# Reading a Helical Site on 3-Dehydroquinate Dehydratase

A single lysine stands out on the target's binding surface. It is the only basic side chain in a site made mostly of small and greasy residues, with a few acids around it. The target is 3-dehydroquinate dehydratase from Thermocladium, an enzyme of the shikimate pathway, and the binder is a 72-residue helical miniprotein.

Target sequence: MDAPLIVCPVPVRSPSHPVEAVDGCDLMELRLDYLRSGHLEAIMESRGLPAVVTIRDPREGGVHPLAEEEKAALLERALGLGFMVDAEMEFLSRHPLGPGGVIASRHVLGRRASWRVLGGDYARASSLGYPIYKAAAGEGDVPLLSRLLLMAGGGRVGGTRVAAMVLGSKAARAALAMLGSALLYCSVGEPTAAGQLSLGECLGLVEFMRGLR

Starting binder sequence: DDDDFEEELEELLKIAKKEVSSKDFKDLKAAVKEIRKVTKDPKILIKFMKYLIKLVEADDKDPDKKPDKPKS

Folding the sequences together gives this model.
């Protein structure tokens, strides 16, 4: 079973202080929703960093709102500079991007997920050519996320790969990585989501997975 | 591959129930159940269970960890 890519989120609170690569992180994630302004400066200051640019919608767990037209322009610029971007399925339905370099995402907060939504999202992301469909849901939805990973072949077959995680459970996050999630989110300081493994814990999990071979 | 594996798994679950919070025990059981759907190698399941207990036990003992109210 191939190990996931390690993604290390950073809450970006200053547009002029560049985010640096961290040893062990395959990608940094620039959480620009922590900024009230200066998003373009932050993107420009981070050029060359292997990273995902994310302006998380507050309705899906983000901090500060941003007008959708401005977000679209910023994410288009980030793609043009060679970053990957994370954009919500709802946002993408109104503001298409990519498809190259796009992580199309869904965060189901405060309610149970449904297969109609997650399976439908995956089918749509696949038909549109997004390289990754990312689903995050609550602890009660582990079986549904597992089903999504198994249906998609754990991202081994061409087309759209699946990244799946639960909010609030380190054990479940570890299990979903074992089941073939394409991405594993790992804190390098301040966690950006409940139940995130630390980078050290993620590196330990990847090493554990390699030892099973 | 036999009933000895099931006994070892049961014993590990008893240990985990004593060592971790009720919520984390529930999460650990759910995680193991999902892995059992894809692997039939009992050695892998036992190794993964031991790994999960260690992971969750360390998290429960983190002095900075308190359930926080969700941020909107």
């Amino acid at each position: 079973m191939d190990a996931p890519l390690i993604v290390c989120p950073v809450p970006v609170r200053s547009p002029s202080h560049p985010v640096e690569a961290v040893d062990g992180c395959d990608l940094m994630e620039l959480r620009l929703d922590y900024l009230r302004s200066g998003h373009l400066e932050a993107i420009m200051e981070s050029r060359g960093l292997p990273a995902v640019v994310t302006i998380r919608d507050p309705r899906e767990g983000g901090v500060h709102p941003l007008a959708e037209e401005e977000k679209a322009a910023l994410l288009e610029r980030a793609l043009g500079l060679g970053f990957m971007v994370d954009a919500e399925m709802e946002f993408l339905s109104r503001h298409p991007l990519g498809p190259g370099g796009v992580i199309a995402s869904r965060h189901v907060l405060g309610r149970r997920a449904s297969w109609r939504v997650l399976g439908g999202d995956y089918a749509r992301a696949s038909s549109l050519g997004y390289p990754i469909y990312k689903a995050a849901a609550g602890e009660g939805d582990v079986p549904l996320l597992s089903r999504l990973l198994l249906m998609a072949g754990g991202g081994r077959v061409g087309g759209t790969r699946v990244a799946a995680m639960v909010l609030g459970s380190k054990a479940a996050r570890a299990a979903l990585a074992m089941l073939g999630s394409a991405l594993l989110y790992c804190s390098v300081g301040e966690p950006t989501a409940a139940g995130q493994l630390s980078l050290g814990e993620c590196l330990g999990l990847v090493e554990f997975m390699r030892g099973l071979r | 591959d036999d009933d000895d594996f099931e006994e070892e798994l049961e014993e590990l679950l008893k240990i985990a129930k004593k060592e971790v919070s009720s919520k984390d025990f529930k999460d650990l059981k759910a995680a193991v159940k999902e892995i059992r759907k894809v692997t039939k190698d009992p050695k892998i399941l036992i190794k993964f269970m031991k790994y999960l207990i260690k992971l969750v036990e360390a998290d429960d003992k983190d002095p900075d960890k308190k359930p926080d109210k969700p941020k909107s």

That lysine is K170 of the target. In the starting model, the binder's D59 forms a salt bridge with it. Around it, binder helices 2 and 3 lie against a greasy surface that includes the target's A171, A175, M178, L179 and F208. At one edge, the binder's K23 pairs with the target's E139.

All structures and effects here are computed by a predictive model, and no experiment has confirmed them. Each candidate is compared with the working design, meaning the best version so far.

## 1. K23E, I35E and V56W

Is the predicted binding of the binder to the target lower or higher after K23E, I35E and V56W together?

Result: Lower, by a large margin. The working design stays as it is.

K23 and I35 sit on binder helix 2, V56 on helix 3. Before the change, K23 forms a salt bridge with the target's E139 and hydrogen-bonds to the backbone of G168. I35 rests against A175, M178 and L179, while V56 only grazes A171. Afterwards the model finds no placement it can trust, so new contacts cannot be read. Misplaced negative charge is a likely cause, since E23 would face an acid and E35 a greasy patch, but the three mutations cannot be separated.

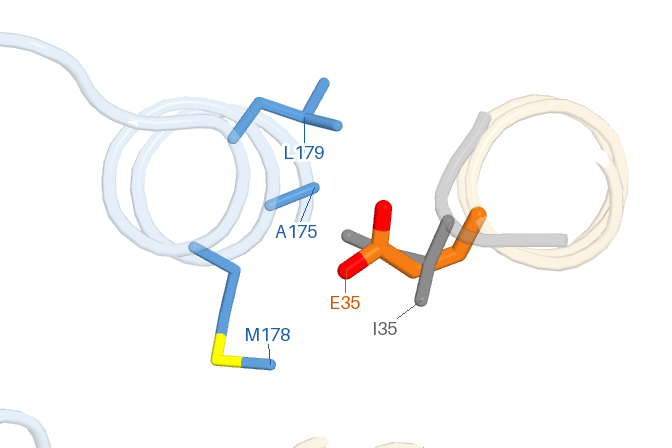
I35E (orange) is laid over the earlier design's I35 (gray), with target residues A175, M178 and L179 in blue. Here and below, any dashes link polar atoms that lie close in one sampled model; the text goes by what most predictions agree on, which may be fewer bonds.

## 2. E34L

Imagine a version of this binder that differs from the working design only by E34L. How would its predicted affinity for the target compare?

Result: Lower affinity than the working design, which is kept.

E34 is on helix 2, where it touches the target's V142, P143 and S146 and hydrogen-bonds to S146. Leucine still touches S146 and gains L179, but V142 and P143 are lost and the binder's pose shifts. The probable reason is polarity: leucine's side chain cannot form the hydrogen bond that glutamate makes with S146.

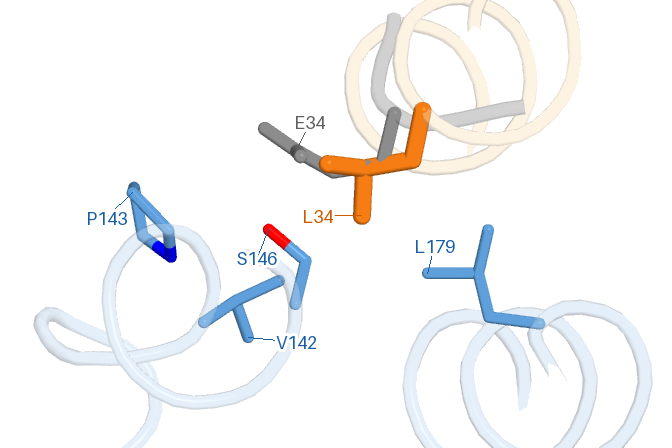
Close-up of E34L with target residues V142, P143, S146 and L179.

## 3. I35V

Would you expect I35V to destabilise the modelled binder–target complex?

Result: No, the complex is predicted to be stabilised. V35 is carried forward into the working design.

This helix 2 position returns with a milder mutation, one greasy side chain for a slightly smaller one. V35 keeps all three of the target neighbours that I35 has: A175, M178 and L179. The pose shifts, and some contacts disappear elsewhere. E34 leaves P143, while Y51 loses F208 and its hydrogen bond to the backbone of L205. The contacts therefore do not explain the gain, though the mutation stands alone and the effect is its own.

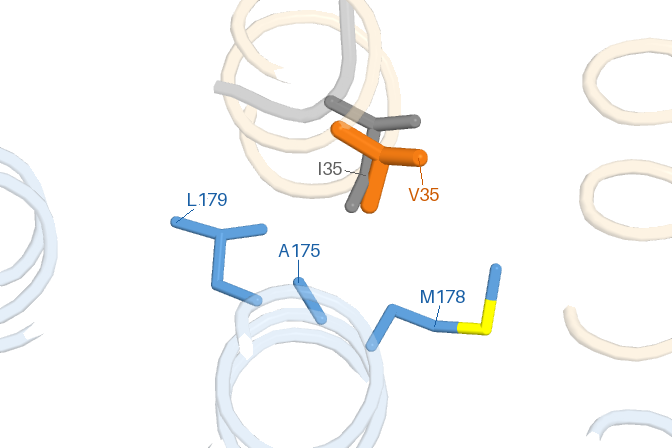
Close-up of I35V with target residues A175, M178 and L179.

## 4. K37F, T39H and I44Q

What happens to predicted binding in the variant carrying K37F, T39H and I44Q?

Result: It likely goes down. The working design does not change.

K37, on helix 2, has no steady target contact as lysine or as phenylalanine. T39, in the loop that follows, moves from touching the target's M1 to touching M178 as histidine, with a hydrogen bond to that residue's backbone. On helix 3, Q44 still meets L212, as I44 does, and adds a hydrogen bond to its backbone. Elsewhere E34 gains P143 and S146 but loses V142, Y51 regains its bond to the L205 backbone, and F48 loses A174. With so many contacts gained, the list does not account for the decline, and no single mutation can be blamed.

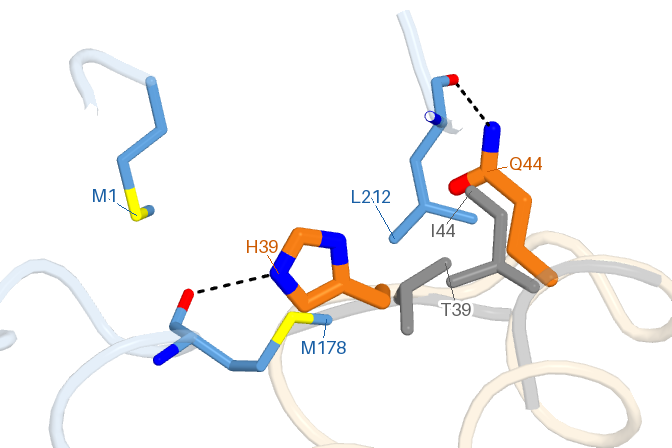
Close-up of T39H and I44Q with target residues M1, M178 and L212.

## 5. V35N, F48Y and A58V

What happens to predicted affinity for the target when V35N, F48Y and A58V are introduced into the binder?

Result: Affinity falls, and the predicted drop is large. The working design is retained.

V35 on helix 2 lies against the target's A175, M178 and L179. F48 on helix 3 reaches A174, A175, M178 and F208, while A58, also on helix 3, has no steady contact. The variant again leaves the model without a reliable pose. Asparagine and tyrosine both bring polar groups to a greasy surface, which probably costs binding, but the individual shares are unknown.

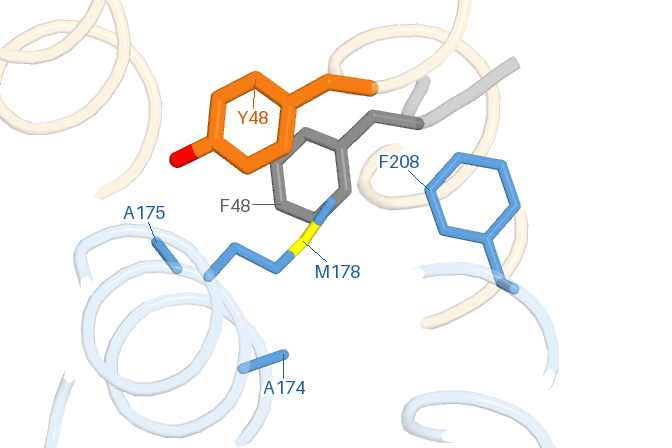
Close-up of F48Y with target residues A174, A175, M178 and F208.

## 6. L28I, Y51F and D59S

Classify the predicted effect of L28I, Y51F and D59S on interface affinity: enhancing, neutral, or detrimental?

Result: Enhancing. All three mutations join the working design.

Position 28, on helix 2, only brushes the target's A171 before and after. On helix 3, Y51 touches L205 and hydrogen-bonds to the backbone of E201. F51 gives up that bond and lies against G204, L205 and F208. D59 exchanges its salt bridge with K170 for hydrogen bonds from S59 to K170 and E201, still touching K170. Phenylalanine's nonpolar ring may suit the greasy neighbours better, but the trial does not show which mutation matters.

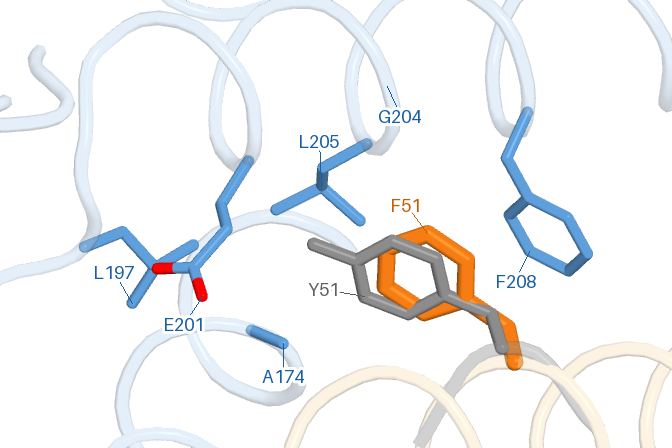
Close-up of Y51F with target residues including E201, G204, L205 and F208.

## 7. F5N, I15Y and A30L

Is the predicted binding of the binder to the target lower or higher after F5N, I15Y and A30L?

Result: Higher. The working design now includes N5, Y15 and L30.

Positions 5 and 15 are on helix 1 and have no steady target contact in either version. A30, on helix 2, has none either, but L30 reaches the target's V142, while E34 lets go of that same residue. A larger greasy side chain beside a valine is a plausible source of the gain. Still, the three mutations arrive together, so L30 cannot be given sole credit.

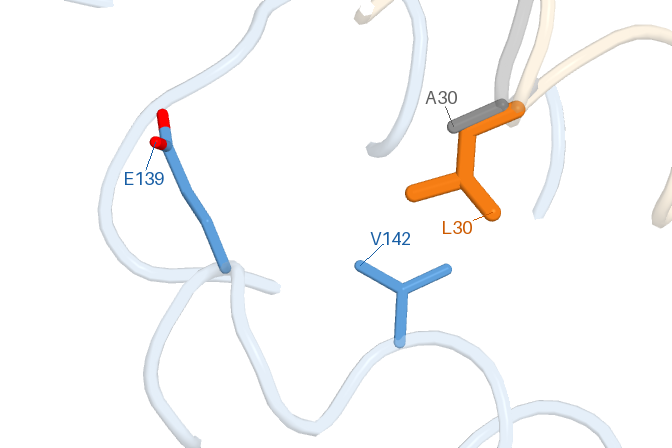
Close-up of A30L with target residues E139 and V142.

## 8. E7K

Imagine a version of this binder that differs from the working design only by E7K. How would its predicted affinity compare?

Result: Comparable affinity, roughly unchanged. The working design keeps E7.

This helix 1 residue has no steady target contact as glutamate or as lysine. Even a full reversal of charge appears to matter little here, presumably because the side chain is away from the interface.

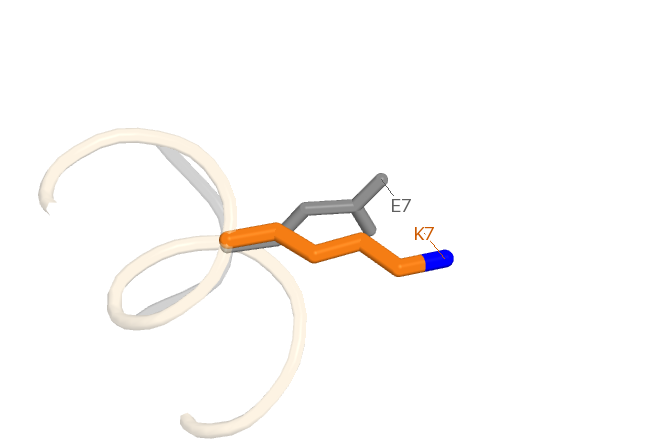
Close-up of E7K, where no target residue is close enough to be drawn.

## 9. D3E, E10D and V38A

Would you expect D3E, E10D and V38A to destabilise the modelled binder–target complex?

Result: No, its predicted stability likely stays the same. The working design is not replaced.

D3 and E10, on helix 1, keep their charge and stay clear of the target. V38, on helix 2, rests against L179, and the smaller alanine only skims L150 and L179. The pose shifts, bringing E34 against P143 and S146 and K47 against L212. Those gains may offset the weaker contact at position 38.

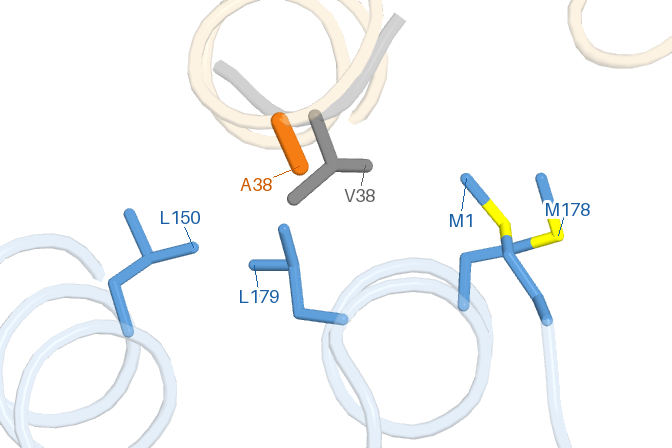
Close-up of V38A with target residues M1, L150, M178 and L179.

## 10. D24S, D41N and S72Q

What happens to predicted binding in the variant with D24S, D41N and S72Q?

Result: It likely stays put, and so does the working design.

D24 on helix 2 and D41 in a loop have no steady target contact before or after losing their charge. S72, the binder's last residue, also starts without one. As glutamine it touches the target's H107, M165 and L167, and its backbone hydrogen-bonds to R56. Why these additions bring no predicted gain is not clear from the contacts.

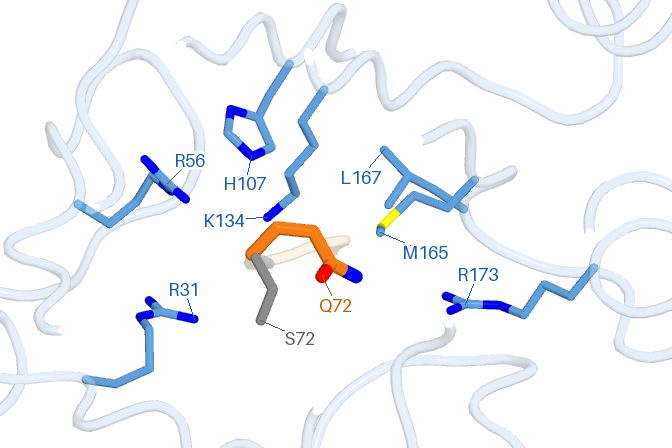
Close-up of S72Q with nearby target residues including R56, H107, M165 and L167.

## 11. V20T, V38A and P67K

What happens to predicted affinity for the target when V20T, V38A and P67K are introduced into the binder?

Result: Affinity holds steady, and the working design is kept.

V20 and P67 lie in loops without steady target contact, and their replacements find none. At position 38, alanine again trades valine's contact with L179 for light touches on L150 and L179. E34 gains P143 and S146, while K37 loses L150. As before, the gains may balance the losses.

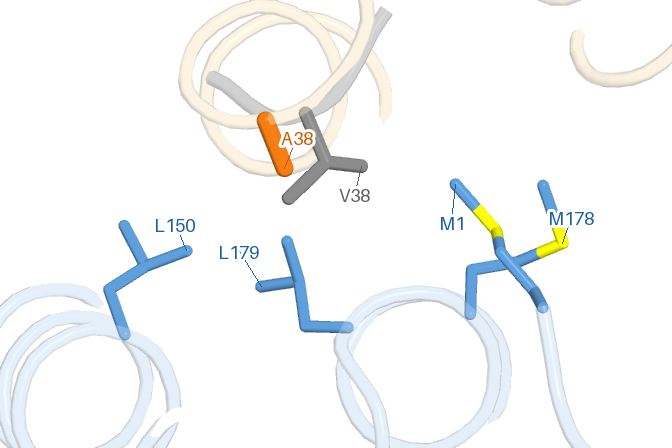
Close-up of V38A, in this second combination, with target residues M1, L150, M178 and L179.

## 12. P67A, D68K and S72Q

Classify the predicted effect of P67A, D68K and S72Q on interface affinity: enhancing, neutral, or detrimental?

Result: Neutral. The working design keeps its original tail.

All three positions are in the binder's C-terminal loop. D68 touches the target's A193 and A194 and hydrogen-bonds to the backbone of A194 and G195. K68 loses all of this, and the pose shifts. Positions 67 and 72 have no steady contact before or after, so Q72 does not repeat the contacts it makes in the earlier candidate. The tail's contacts seem to contribute little to predicted binding.

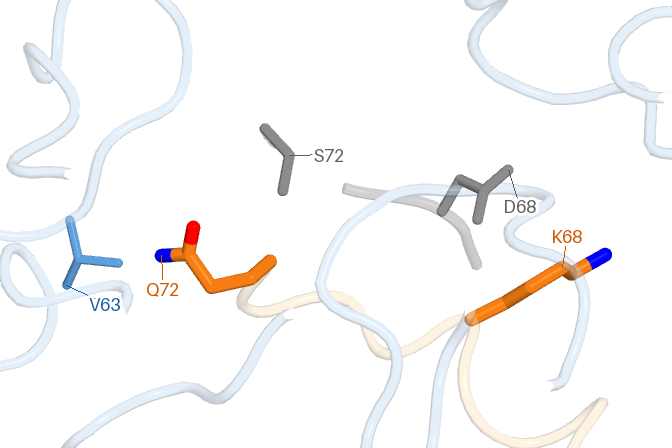
Close-up of D68K and S72Q, with the old binder laid onto the new pose and target residue V63 drawn.

## 13. K23Y, P70I and S72V

Is the predicted binding of the binder to the target lower or higher after K23Y, P70I and S72V?

Result: Lower. The working design stands.

K23, on helix 2, gives up its salt bridge with the target's E139, and Y23 finds no steady contact in exchange. In the tail, P70 merely grazes G61 and I70 does not, while position 72 stays free of the target. E34 gains V142, evidently not enough to compensate. Losing the positive charge opposite E139 is the likeliest reason, though the mutations are not tested apart.

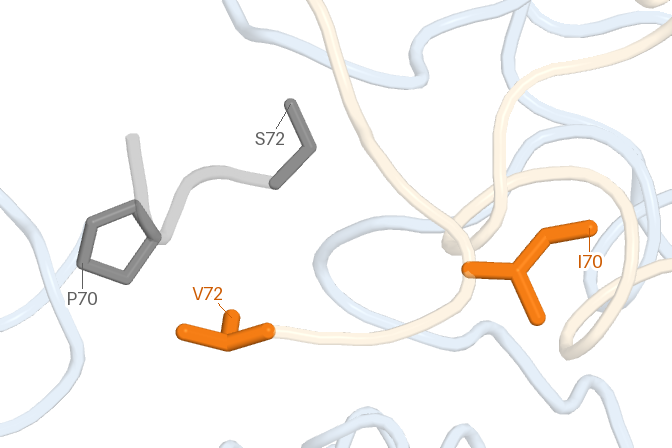
Close-up of P70I and S72V, with the old binder laid onto the new pose and no target residue close enough to be drawn.

## 14. P67A, P70L and K71P

Imagine a version of this binder that differs from the working design only by P67A, P70L and K71P. How would its predicted affinity compare?

Result: Comparable affinity, roughly unchanged. None of the three is adopted.

These tail positions offer little to lose. Only P70 comes near the target, grazing G61, and L70 gives up even that. Positions 67 and 71 have no steady contact in either version.

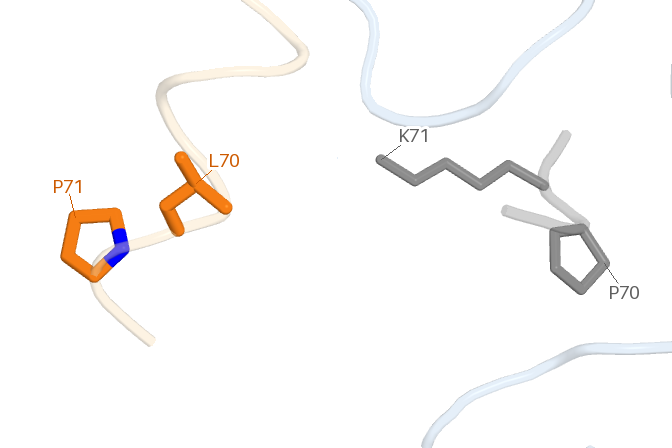
Close-up of P70L and K71P, with the old binder laid onto the new pose and no target residue close enough to be drawn.

## 15. D68H

Would you expect D68H to destabilise the modelled binder–target complex?

Result: No, predicted stability likely stays the same. D68 remains in the working design.

Here the tail aspartate changes alone. H68 loses the contacts with A193 and A194 and the hydrogen bonds to the backbone of A194 and G195, yet the prediction hardly moves. Those contacts look dispensable, perhaps because they lie out in a loop.

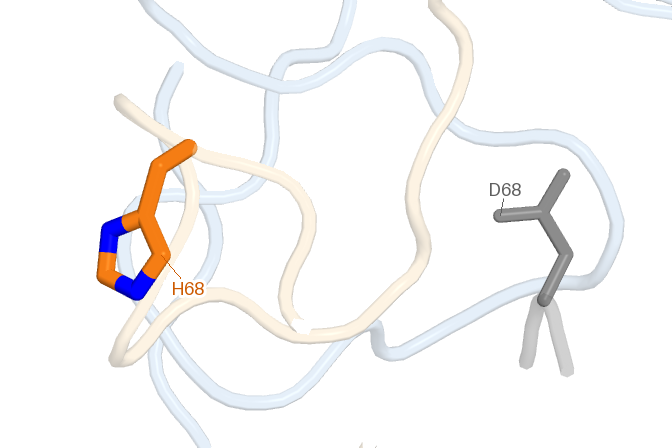
Close-up of D68H, with the old binder laid onto the new pose and no target residue close enough to be drawn.

## The final design

The best design is the one reached with F5N, I15Y and A30L, which also carries I35V, L28I, Y51F and D59S. It is predicted to bind far better than the starting binder, and its modelled interface is confident.

Final binder sequence: DDDDNEEELEELLKYAKKEVSSKDFKDIKLAVKEVRKVTKDPKILIKFMKFLIKLVEASDKDPDKKPDKPKS

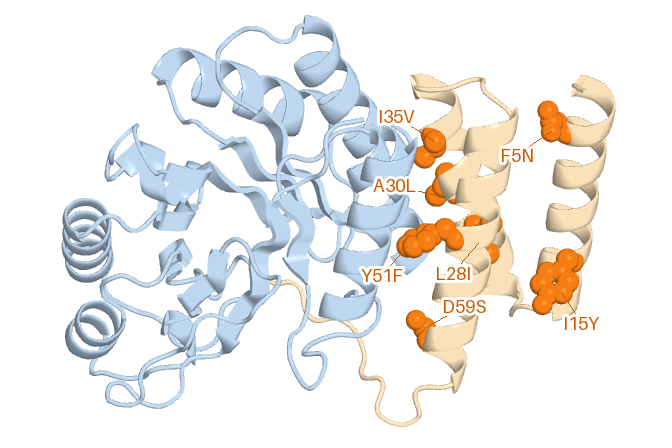
The whole final complex, with the target in pale blue, the binder in pale orange, and side chains that differ from the start as orange spheres.

## What this target wants from a binder

The predictions favor two binder helices that set greasy side chains against the target's A171, A174, A175, M178, L179 and F208. Position 35 gives the clearest lesson: valine improves on isoleucine when tested alone, while glutamate and asparagine both appear in candidates that fail badly. Phenylalanine is the side chain to keep at 48, and it looks favorable at 51, although neither position is tested by itself. Leucine at 30, near V142, is promising with the same caution. Position 38 tolerates alanine in two combinations.

Polar groups belong where they have a partner. Glutamate at 34 suits S146, and replacing it with leucine alone is predicted to hurt. Lysine at 23 suits E139; both candidates that remove it do worse, though always with other changes. At 59, serine can serve K170 in place of aspartate, in a combination that improves the prediction.

What to avoid is charge or added polarity in the greasy center, and an acid facing E139. The C-terminal tail deserves less effort: new contacts there bring no predicted gain, and losing those of D68 costs almost nothing.